# Shaping a minibinder against a phage-related protein

The target is a phage-related protein from Bacteria candidate phyla, possibly a single domain of it.

Target sequence: MKVIYYFTRSGRKPVFEFIEEQGEKEQAKIYRNISMLREQGYMLHRPHAAKITEKIYELRVEAVQDNFRILYYFNFGERVVLLHAFKKKTQKLNRSDIETAENRMKDFIERIEKGEVII

Starting minibinder: MEEVLKDPFHRHFYELMMRVARKYPEAARRAAEAYRQAVAAGKTDEEVLEAMMEAFFDFMPELERRENQ

Co-folded model of the target and the binder:
């Protein structure tokens, strides 16, 4: 599986930027869990991943001081696209986090279909 | 090794290890040992990088496990 960062129309990579803001131990834990996703793809399941909607999945990162979530989807061609990352403050995902990921997925799919993004 | 680092995912891992190596000399030693063992075993550059990262992360989870127990 190839791991792709979603990027905005201006070229920003929100998930990459979020990871870079974290401490070094936290970054290592996040990258470790992304590595599991790269290796296992659809087969990655609880406790490390869960399906959130029909197309959106959640990667769970339990670190020293913080719990992180990365929302992602599977694109055609054995690609996994990282859409949105955040610190988990409560047990439930906020509706706004899910909506952000869905909007980014929709944006990326549209741009890929138009040939504006190649992954 | 250079071809493996064309993947942004692998590049970010490698860069993280290089940034922290001076701060975590034990993790760096474990990664260097993993490198030598993987090369001696004839593993691919991707397998070598993954072995290094796993060795590095084993040190960090050990510290975390002490805190979580």
């Amino acid at each position: 599986m190839k791991v792709i960062y979603y990027f905005t129309r201006s070229g920003r990579k929100p998930v990459f930027e979020f990871i870079e803001e974290q401490g070094e131990k936290e970054q290592a834990k996040i990258y470790r869990n992304i590595s599991m996703l790269r290796e296992q793809g659809y087969m990655l399941h609880r406790p490390h991943a869960a399906k959130i909607t029909e197309k959106i999945y959640e990667l769970r990162v339990e670190a020293v001081q913080d719990n992180f979530r990365i929302l992602y989807y599977f694109n055609f061609g054995e690609r996994v696209v990282l859409l949105h990352a955040f610190k988990k403050k409560t047990q439930k995902l906020n509706r706004s986090d899910i909506e952000t990921a869905e909007n980014r997925m929709k944006d990326f799919i549209e741009r890929i279909e138009k040939g504006e993004v190649i992954i | 090794m250079e071809e493996v680092l064309k993947d942004p995912f692998h590049r970010h891992f490698y860069e993280l290890m290089m940034r922290v190596a001076r701060k975590y000399p034990e993790a760096a030693r474990r990664a260097a040992e993993a490198y030598r063992q993987a090369v001696a075993a004839g593993k691919t550059d991707e397998e070598v990088l993954e072995a290094m990262m796993e060795a590095f992360f084993d040190f960090m989870p050990e510290l975390e496990r002490r805190e979580n127990q």

All structures and binding effects described here come from computation, not measurement.

## Binder helix 4 and a nearby loop

The first step paired Phe57Tyr with Met60Glu in binder helix 4 and was predicted to leave binding about unchanged. Phe57 had rested against target Ala28 and Arg32, and Met60 against target Lys25 and Ala28. Both replacements were more polar, but the variant could not be placed reliably on the target, so their tolerance remained doubtful. The starting design stayed the current lead.

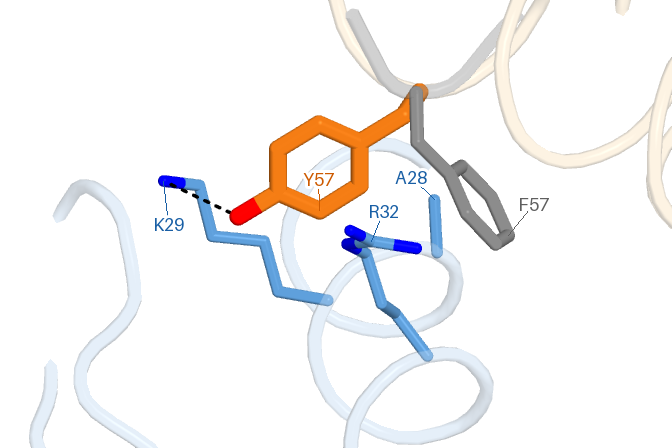
Phe57Tyr near target Ala28, Lys29 and Arg32, with the old side chain in gray, the new one in orange and target residues in blue. These views use one predicted model apiece and draw its polar contacts as dashes; the description keeps to bonds found in a majority of the models.

Tyr24His, in a binder loop, was predicted to stabilize the complex and was carried forward. The tyrosine had leaned on target Lys25, whereas the histidine made no lasting contact. Any benefit was probably indirect: binder Pro8 now met target Tyr5, Phe56 reached target Ala28, and Phe57 shifted from that alanine toward target Ser35. Binder Glu50 also lost both its salt bridge to target Arg38 and its unfavorable proximity to target Glu39.

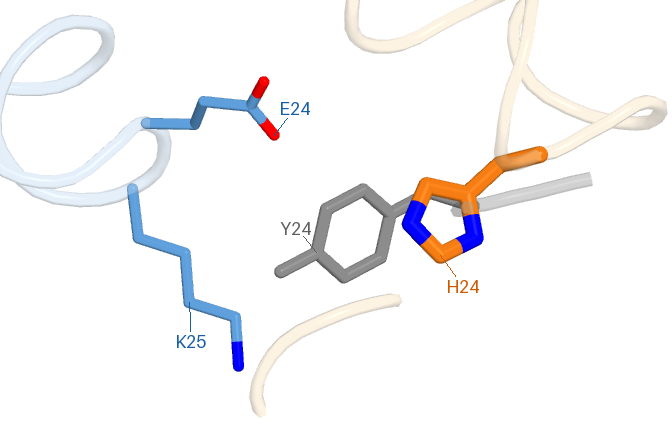
Tyr24His beside target Glu24 and Lys25.

Glu50Gln, in helix 4, was predicted to be neutral and was not kept. The glutamate only grazed target Arg38 by this point, and the glutamine only grazed target Ser35 and Glu39, so there seemed little to lose or gain.

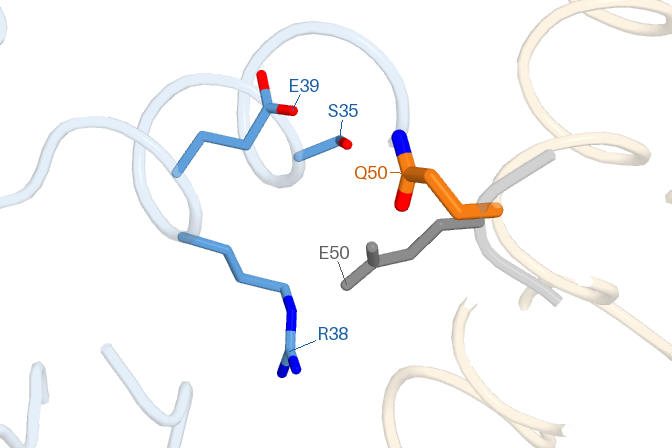
Glu50Gln with target Ser35, Arg38 and Glu39.

The next step combined Glu50Gln with Pro61Glu, giving what was expected to be a much stronger binder. Gln50 now hydrogen-bonded to target Arg38 and packed against target Glu39. Pro61 had made no steady contact, but Glu61 formed a salt bridge with target Arg32. Replacing proline may also have steadied helix 4 by restoring a backbone hydrogen-bond donor. Since Glu50Gln alone had done little, Pro61Glu probably drove the gain, perhaps with help from Gln50. Both entered the current lead.

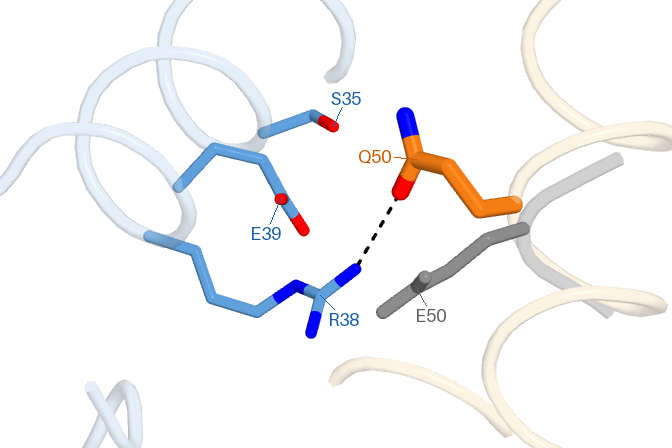
Glu50Gln, from the paired substitution, near target Ser35, Arg38 and Glu39.

Phe57Met was predicted to be harmful and was set aside. The binder's ring had lain against target Tyr31, Arg32 and Ser35, while methionine reached only Ala28 and Arg32. Binder Asp7 gained a salt bridge to target Arg38, but Gln50 lost its bond to that arginine and Asp58 its bridge to target Arg32. A flexible chain apparently filled this site less well than a flat ring.

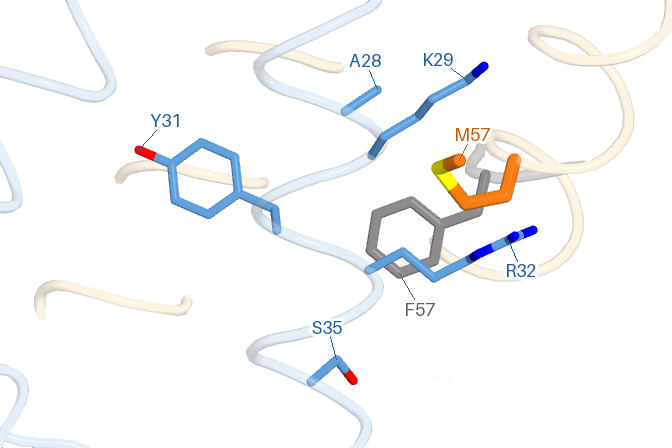
Phe57Met among target Ala28, Lys29, Tyr31, Arg32 and Ser35.

## Binder helix 2 and the far end of helix 4

Together, Phe9Met and His12Trp in helix 2 were predicted to destabilize the complex severely. Binder Phe9 had spanned target Val3, Tyr31, Ile34 and Arg38, whereas methionine touched only Tyr5 and Tyr31. Tryptophan kept His12's contact with target Phe16 and reached Ile19, Gln27 and Tyr31, but gave up the hydrogen bond to target Tyr5. Binder Leu16 also lost touch with target Tyr31. Either substitution could have been responsible, and neither was kept.

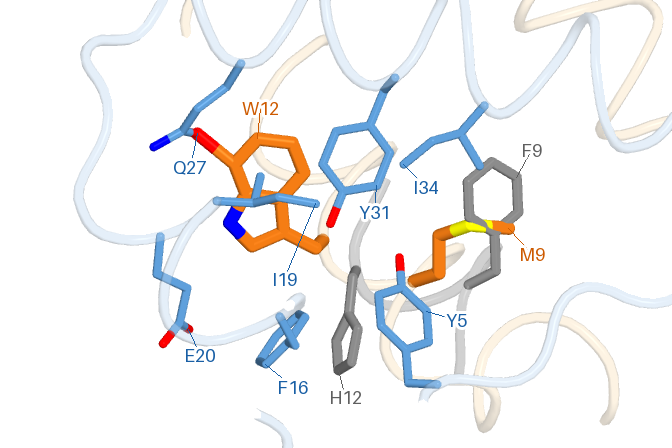
Phe9Met and His12Trp with target Tyr5, Phe16, Ile19, Glu20, Gln27, Tyr31 and Ile34.

With Met60Leu in helix 4, the design was expected to be a far weaker binder, so the methionine stayed. It had packed against target Lys25 and Ala28, while leucine merely brushed Ala28. Binder Gln50, Phe57 and Glu64 lost contacts too. The shorter, branched side chain may have lacked the reach to seat this part of the helix.

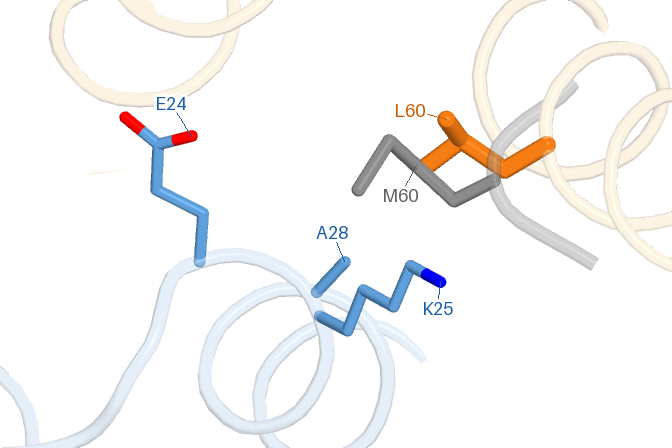
Met60Leu facing target Glu24, Lys25 and Ala28.

Glu67Arg, near the binder's C-terminus, was predicted to destabilize the complex and was dropped. A salt bridge with target Lys25 gave way to neighboring positive charges, whose repulsion offered a likely explanation. Farther off, binder His10 gained a hydrogen bond to target Arg38 as Gln50 lost one, and Phe9 left target Val3.

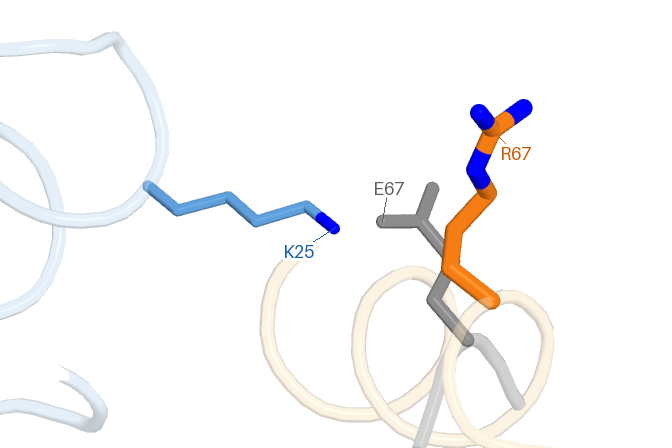
Glu67Arg next to target Lys25.

Asn68Gln was predicted to be harmless, with no benefit to carry forward. At this end of helix 4, both amides only skimmed target Val64, so the extra length apparently added nothing.

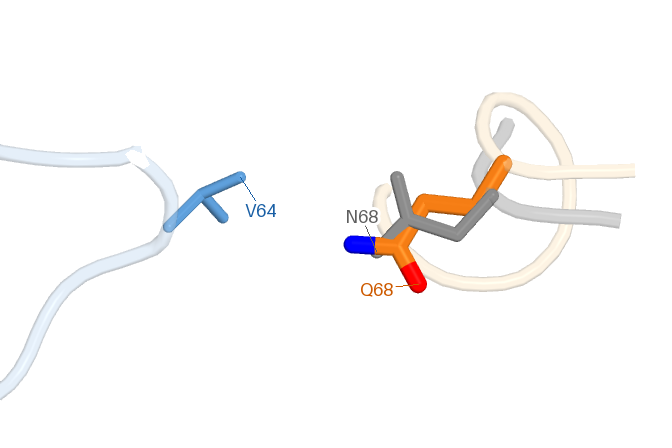
Asn68Gln near target Val64.

## Around target Tyr31 and Arg38

Phe13Arg, in helix 2, was predicted to stabilize the complex greatly, and this variant became the current lead. The phenylalanine had only brushed target Tyr31. Arginine packed against that ring and hydrogen-bonded to target Ser35, plausibly because it combines a long hydrocarbon stem with a polar tip. Binder His10 also settled against target Arg38, and Met60 against target Glu24. These gains seemed to outweigh the positive charge placed near Arg38, the loss of Gln50's bond to it and Phe57's departure from Ser35.

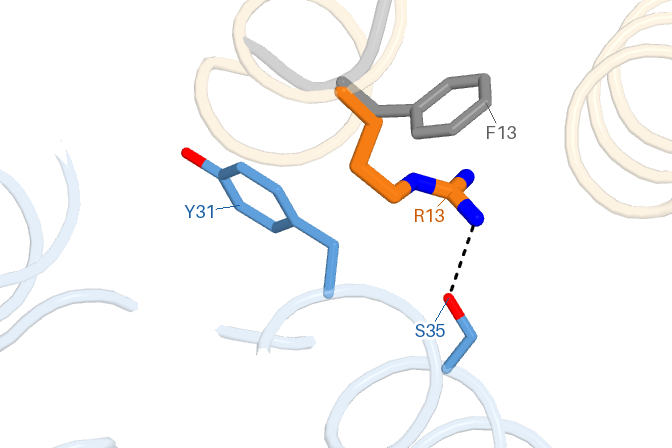
Phe13Arg with target Tyr31 and Ser35.

His12Met gave what was expected to be a weaker binder and was not retained. Methionine preserved the packing against target Tyr5, Phe16 and Tyr31 and added Ile19, but lost the hydrogen bond to Tyr5. Binder Phe9 also slipped off target Tyr31, and Leu63 off target Lys25. Tryptophan had lost the same bond, suggesting that extra hydrophobic contact could not replace histidine's polar interaction.

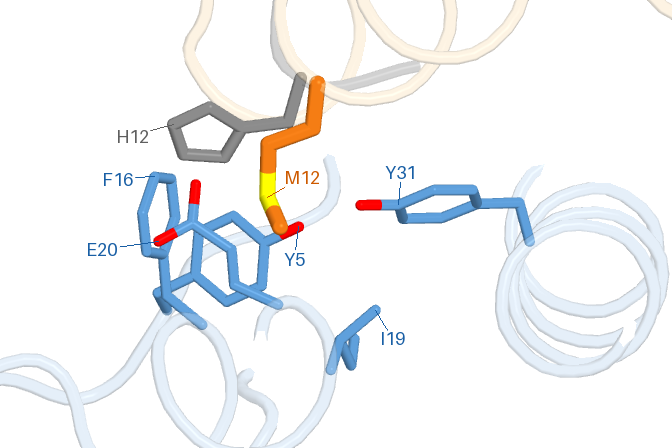
His12Met among target Tyr5, Phe16, Ile19, Glu20 and Tyr31.

For Glu46Tyr in helix 4, the prediction was essentially no change, and the current lead stood. Tyrosine traded a salt bridge with target Arg38 for packing against it and hydrogen bonds to both Arg38 and target Glu39. The two arrangements appeared to be of similar value.

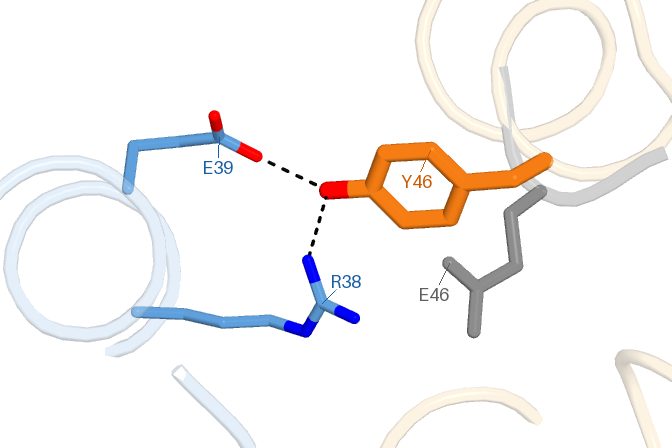
Glu46Tyr beside target Arg38 and Glu39.

Leu16Arg combined with Glu46Tyr was predicted to be very harmful, and the pair was discarded. Binder Leu16, in helix 2, had nestled among target Glu24, Gln27, Ala28 and Tyr31. The variant had no dependable placement, so its contacts were unknown. Because Glu46Tyr alone had been neutral, suspicion fell on the arginine, perhaps too long and charged for that snug site.

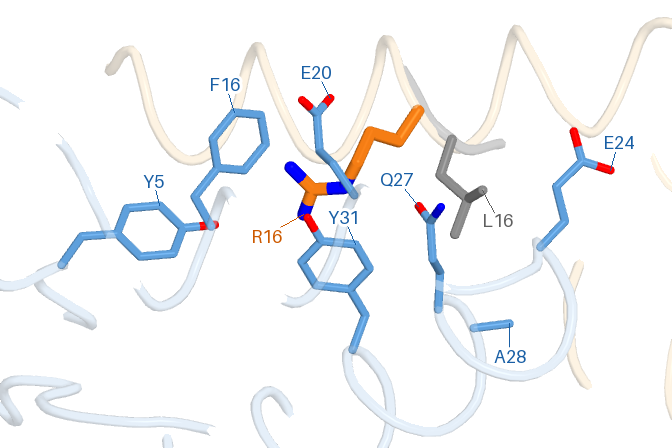
Leu16Arg, with the variant laid onto the earlier design's pose, near target Tyr5, Phe16, Glu20, Glu24, Gln27, Ala28 and Tyr31.

## The charged rim and neighboring packing sites

The step joining Lys23His in helix 2 with Glu64Tyr in helix 4 was predicted to destabilize the complex sharply. Binder Lys23 had formed a salt bridge with target Glu24, and histidine found no steady partner. Tyrosine kept binder Glu64's packing against target Lys25 but lost its contact with target Val64 and its bridge to target Lys29. Binder Phe57 also left target Tyr31 and Arg32, and new contacts near the start of helix 2 apparently did not compensate. The substitutions' separate effects were unresolved, and both were dropped.

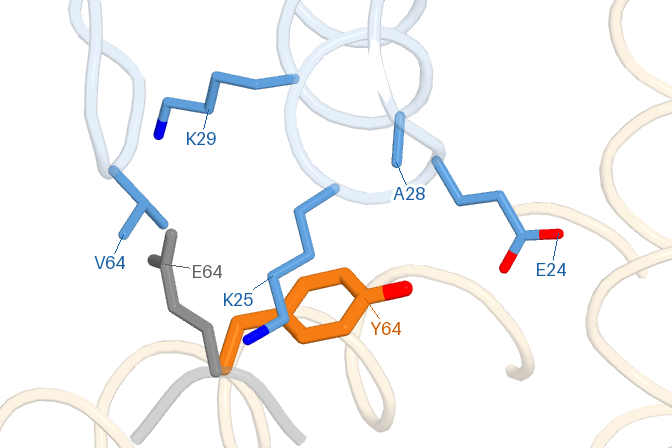
Glu64Tyr with target Glu24, Lys25, Ala28, Lys29 and Val64.

A design carrying Arg19Ser and Glu61Val was expected to be a weaker binder and was not adopted. In helix 2, serine hydrogen-bonded to target Glu24, where arginine had bonded to target Gln27. In helix 4, valine only grazed target Arg32, and the salt bridges to it from binder Glu54, Asp58 and Glu61 all vanished. That loss fitted the earlier gain with Glu61, although Arg19Ser may have contributed.

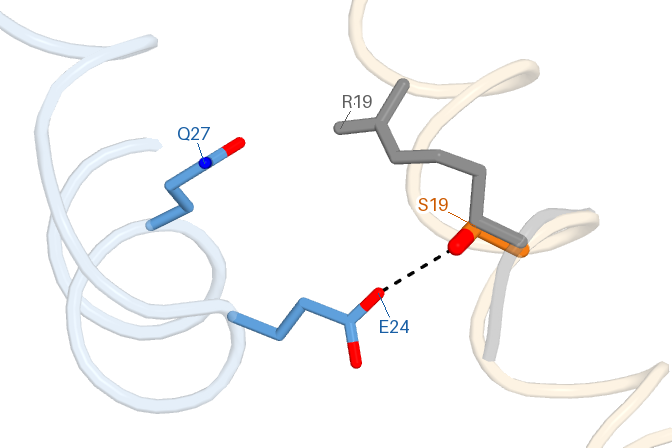
Arg19Ser near target Glu24 and Gln27.

Phe57Trp was predicted to be harmful, so phenylalanine remained. The larger ring kept the contacts with target Ala28, Tyr31 and Arg32 and added Ser35, while binder Glu54 lost its bridge to Arg32. These contacts did not clearly explain the outcome, but together with Phe57Met it suggested a site sensitive to shape.

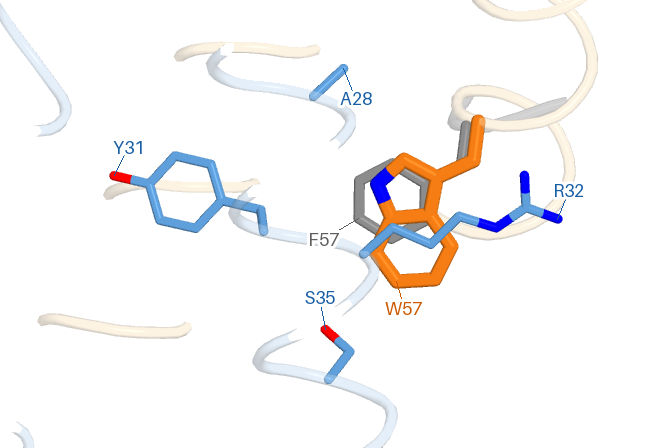
Phe57Trp against target Ala28, Tyr31, Arg32 and Ser35.

Glu54Val, in helix 4, was predicted to make little difference and was left out. Valine made no lasting target contact, and both binder Glu54's and Asp58's salt bridges to target Arg32 disappeared. Those bridges therefore seemed dispensable, perhaps because binder Glu61 still paired with the arginine.

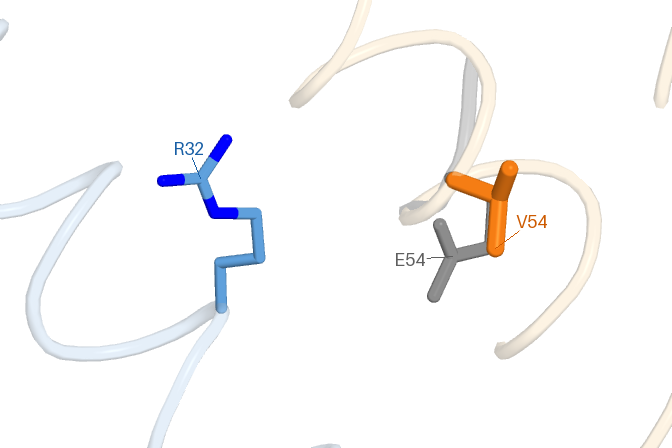
Glu54Val near target Arg32.

Pro8Val with Phe56Asn was predicted to destabilize the complex greatly, and neither was kept. Binder Pro8, in helix 2, had packed against target Tyr5, while Phe56, in helix 4, only brushed target Ala28. No trustworthy arrangement emerged for the variant. Losing the proline's rigidity or the phenylalanine's hydrophobic bulk might have disturbed the binder's own fold, but the cause remained unknown.

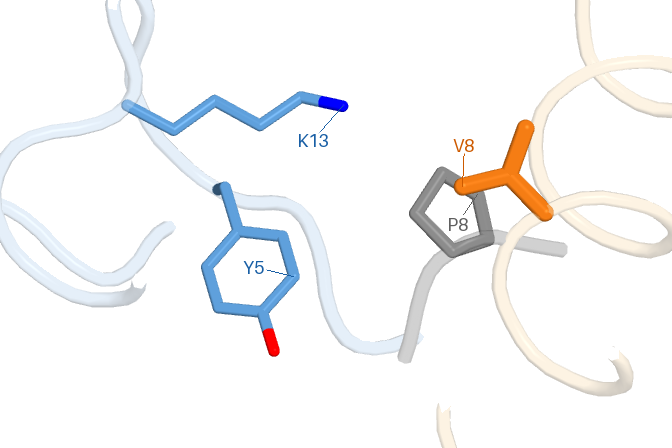
Pro8Val, with the variant laid onto the earlier design's pose, near target Tyr5 and Lys13.

## The assembled interface

The best design carried Phe13Arg, Tyr24His, Glu50Gln and Pro61Glu. It had a confidently modelled interface and was expected to be a much stronger binder than the starting design.

Final minibinder: MEEVLKDPFHRHRYELMMRVARKHPEAARRAAEAYRQAVAAGKTDEEVLQAMMEAFFDFMEELERRENQ

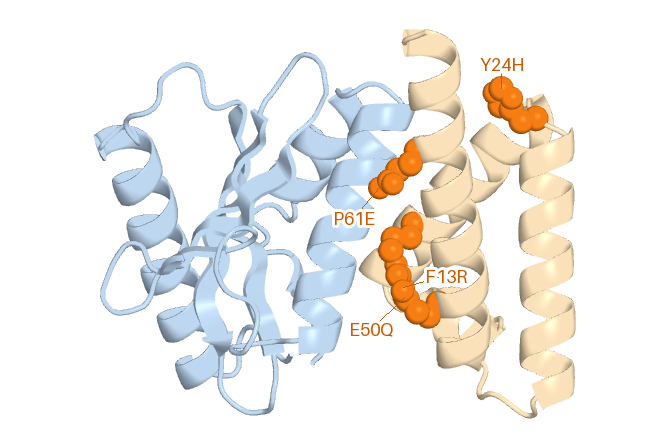
The whole final complex, with the target in pale blue, the binder in pale orange and side chains that differ from the start as orange spheres.

## What this target wants from a binder

The predictions favored close packing around target Ala28 and Tyr31, supported by well-placed polar groups. On binder helix 2, they favored His12 for its hydrogen bond to target Tyr5, and Arg13 for packing on target Tyr31 while bonding to Ser35. Hydrophobic Phe9 and Leu16 also looked worth keeping, though they were changed only in paired substitutions. On helix 4, phenylalanine suited position 57 better than methionine or tryptophan, and methionine suited position 60 much better than leucine. In the loop, histidine was preferred to tyrosine at position 24, despite making no steady contact.

Around this core, the predictions favored complementary charge: binder Glu61 opposite target Arg32 and Glu67 opposite target Lys25. Evidence from a paired substitution also supported keeping binder Glu64 near target Lys29 and Lys23 near target Glu24. Binder positions 46, 50, 54 and 68 tolerated the replacements tried, so not every salt bridge appeared essential.

The changes to avoid, by these predictions, were a positive charge facing target Lys25, loss of the hydrogen bond to target Tyr5, a long charged side chain at binder position 16, and shorter or bulkier replacements for hydrophobic side chains that already fitted closely.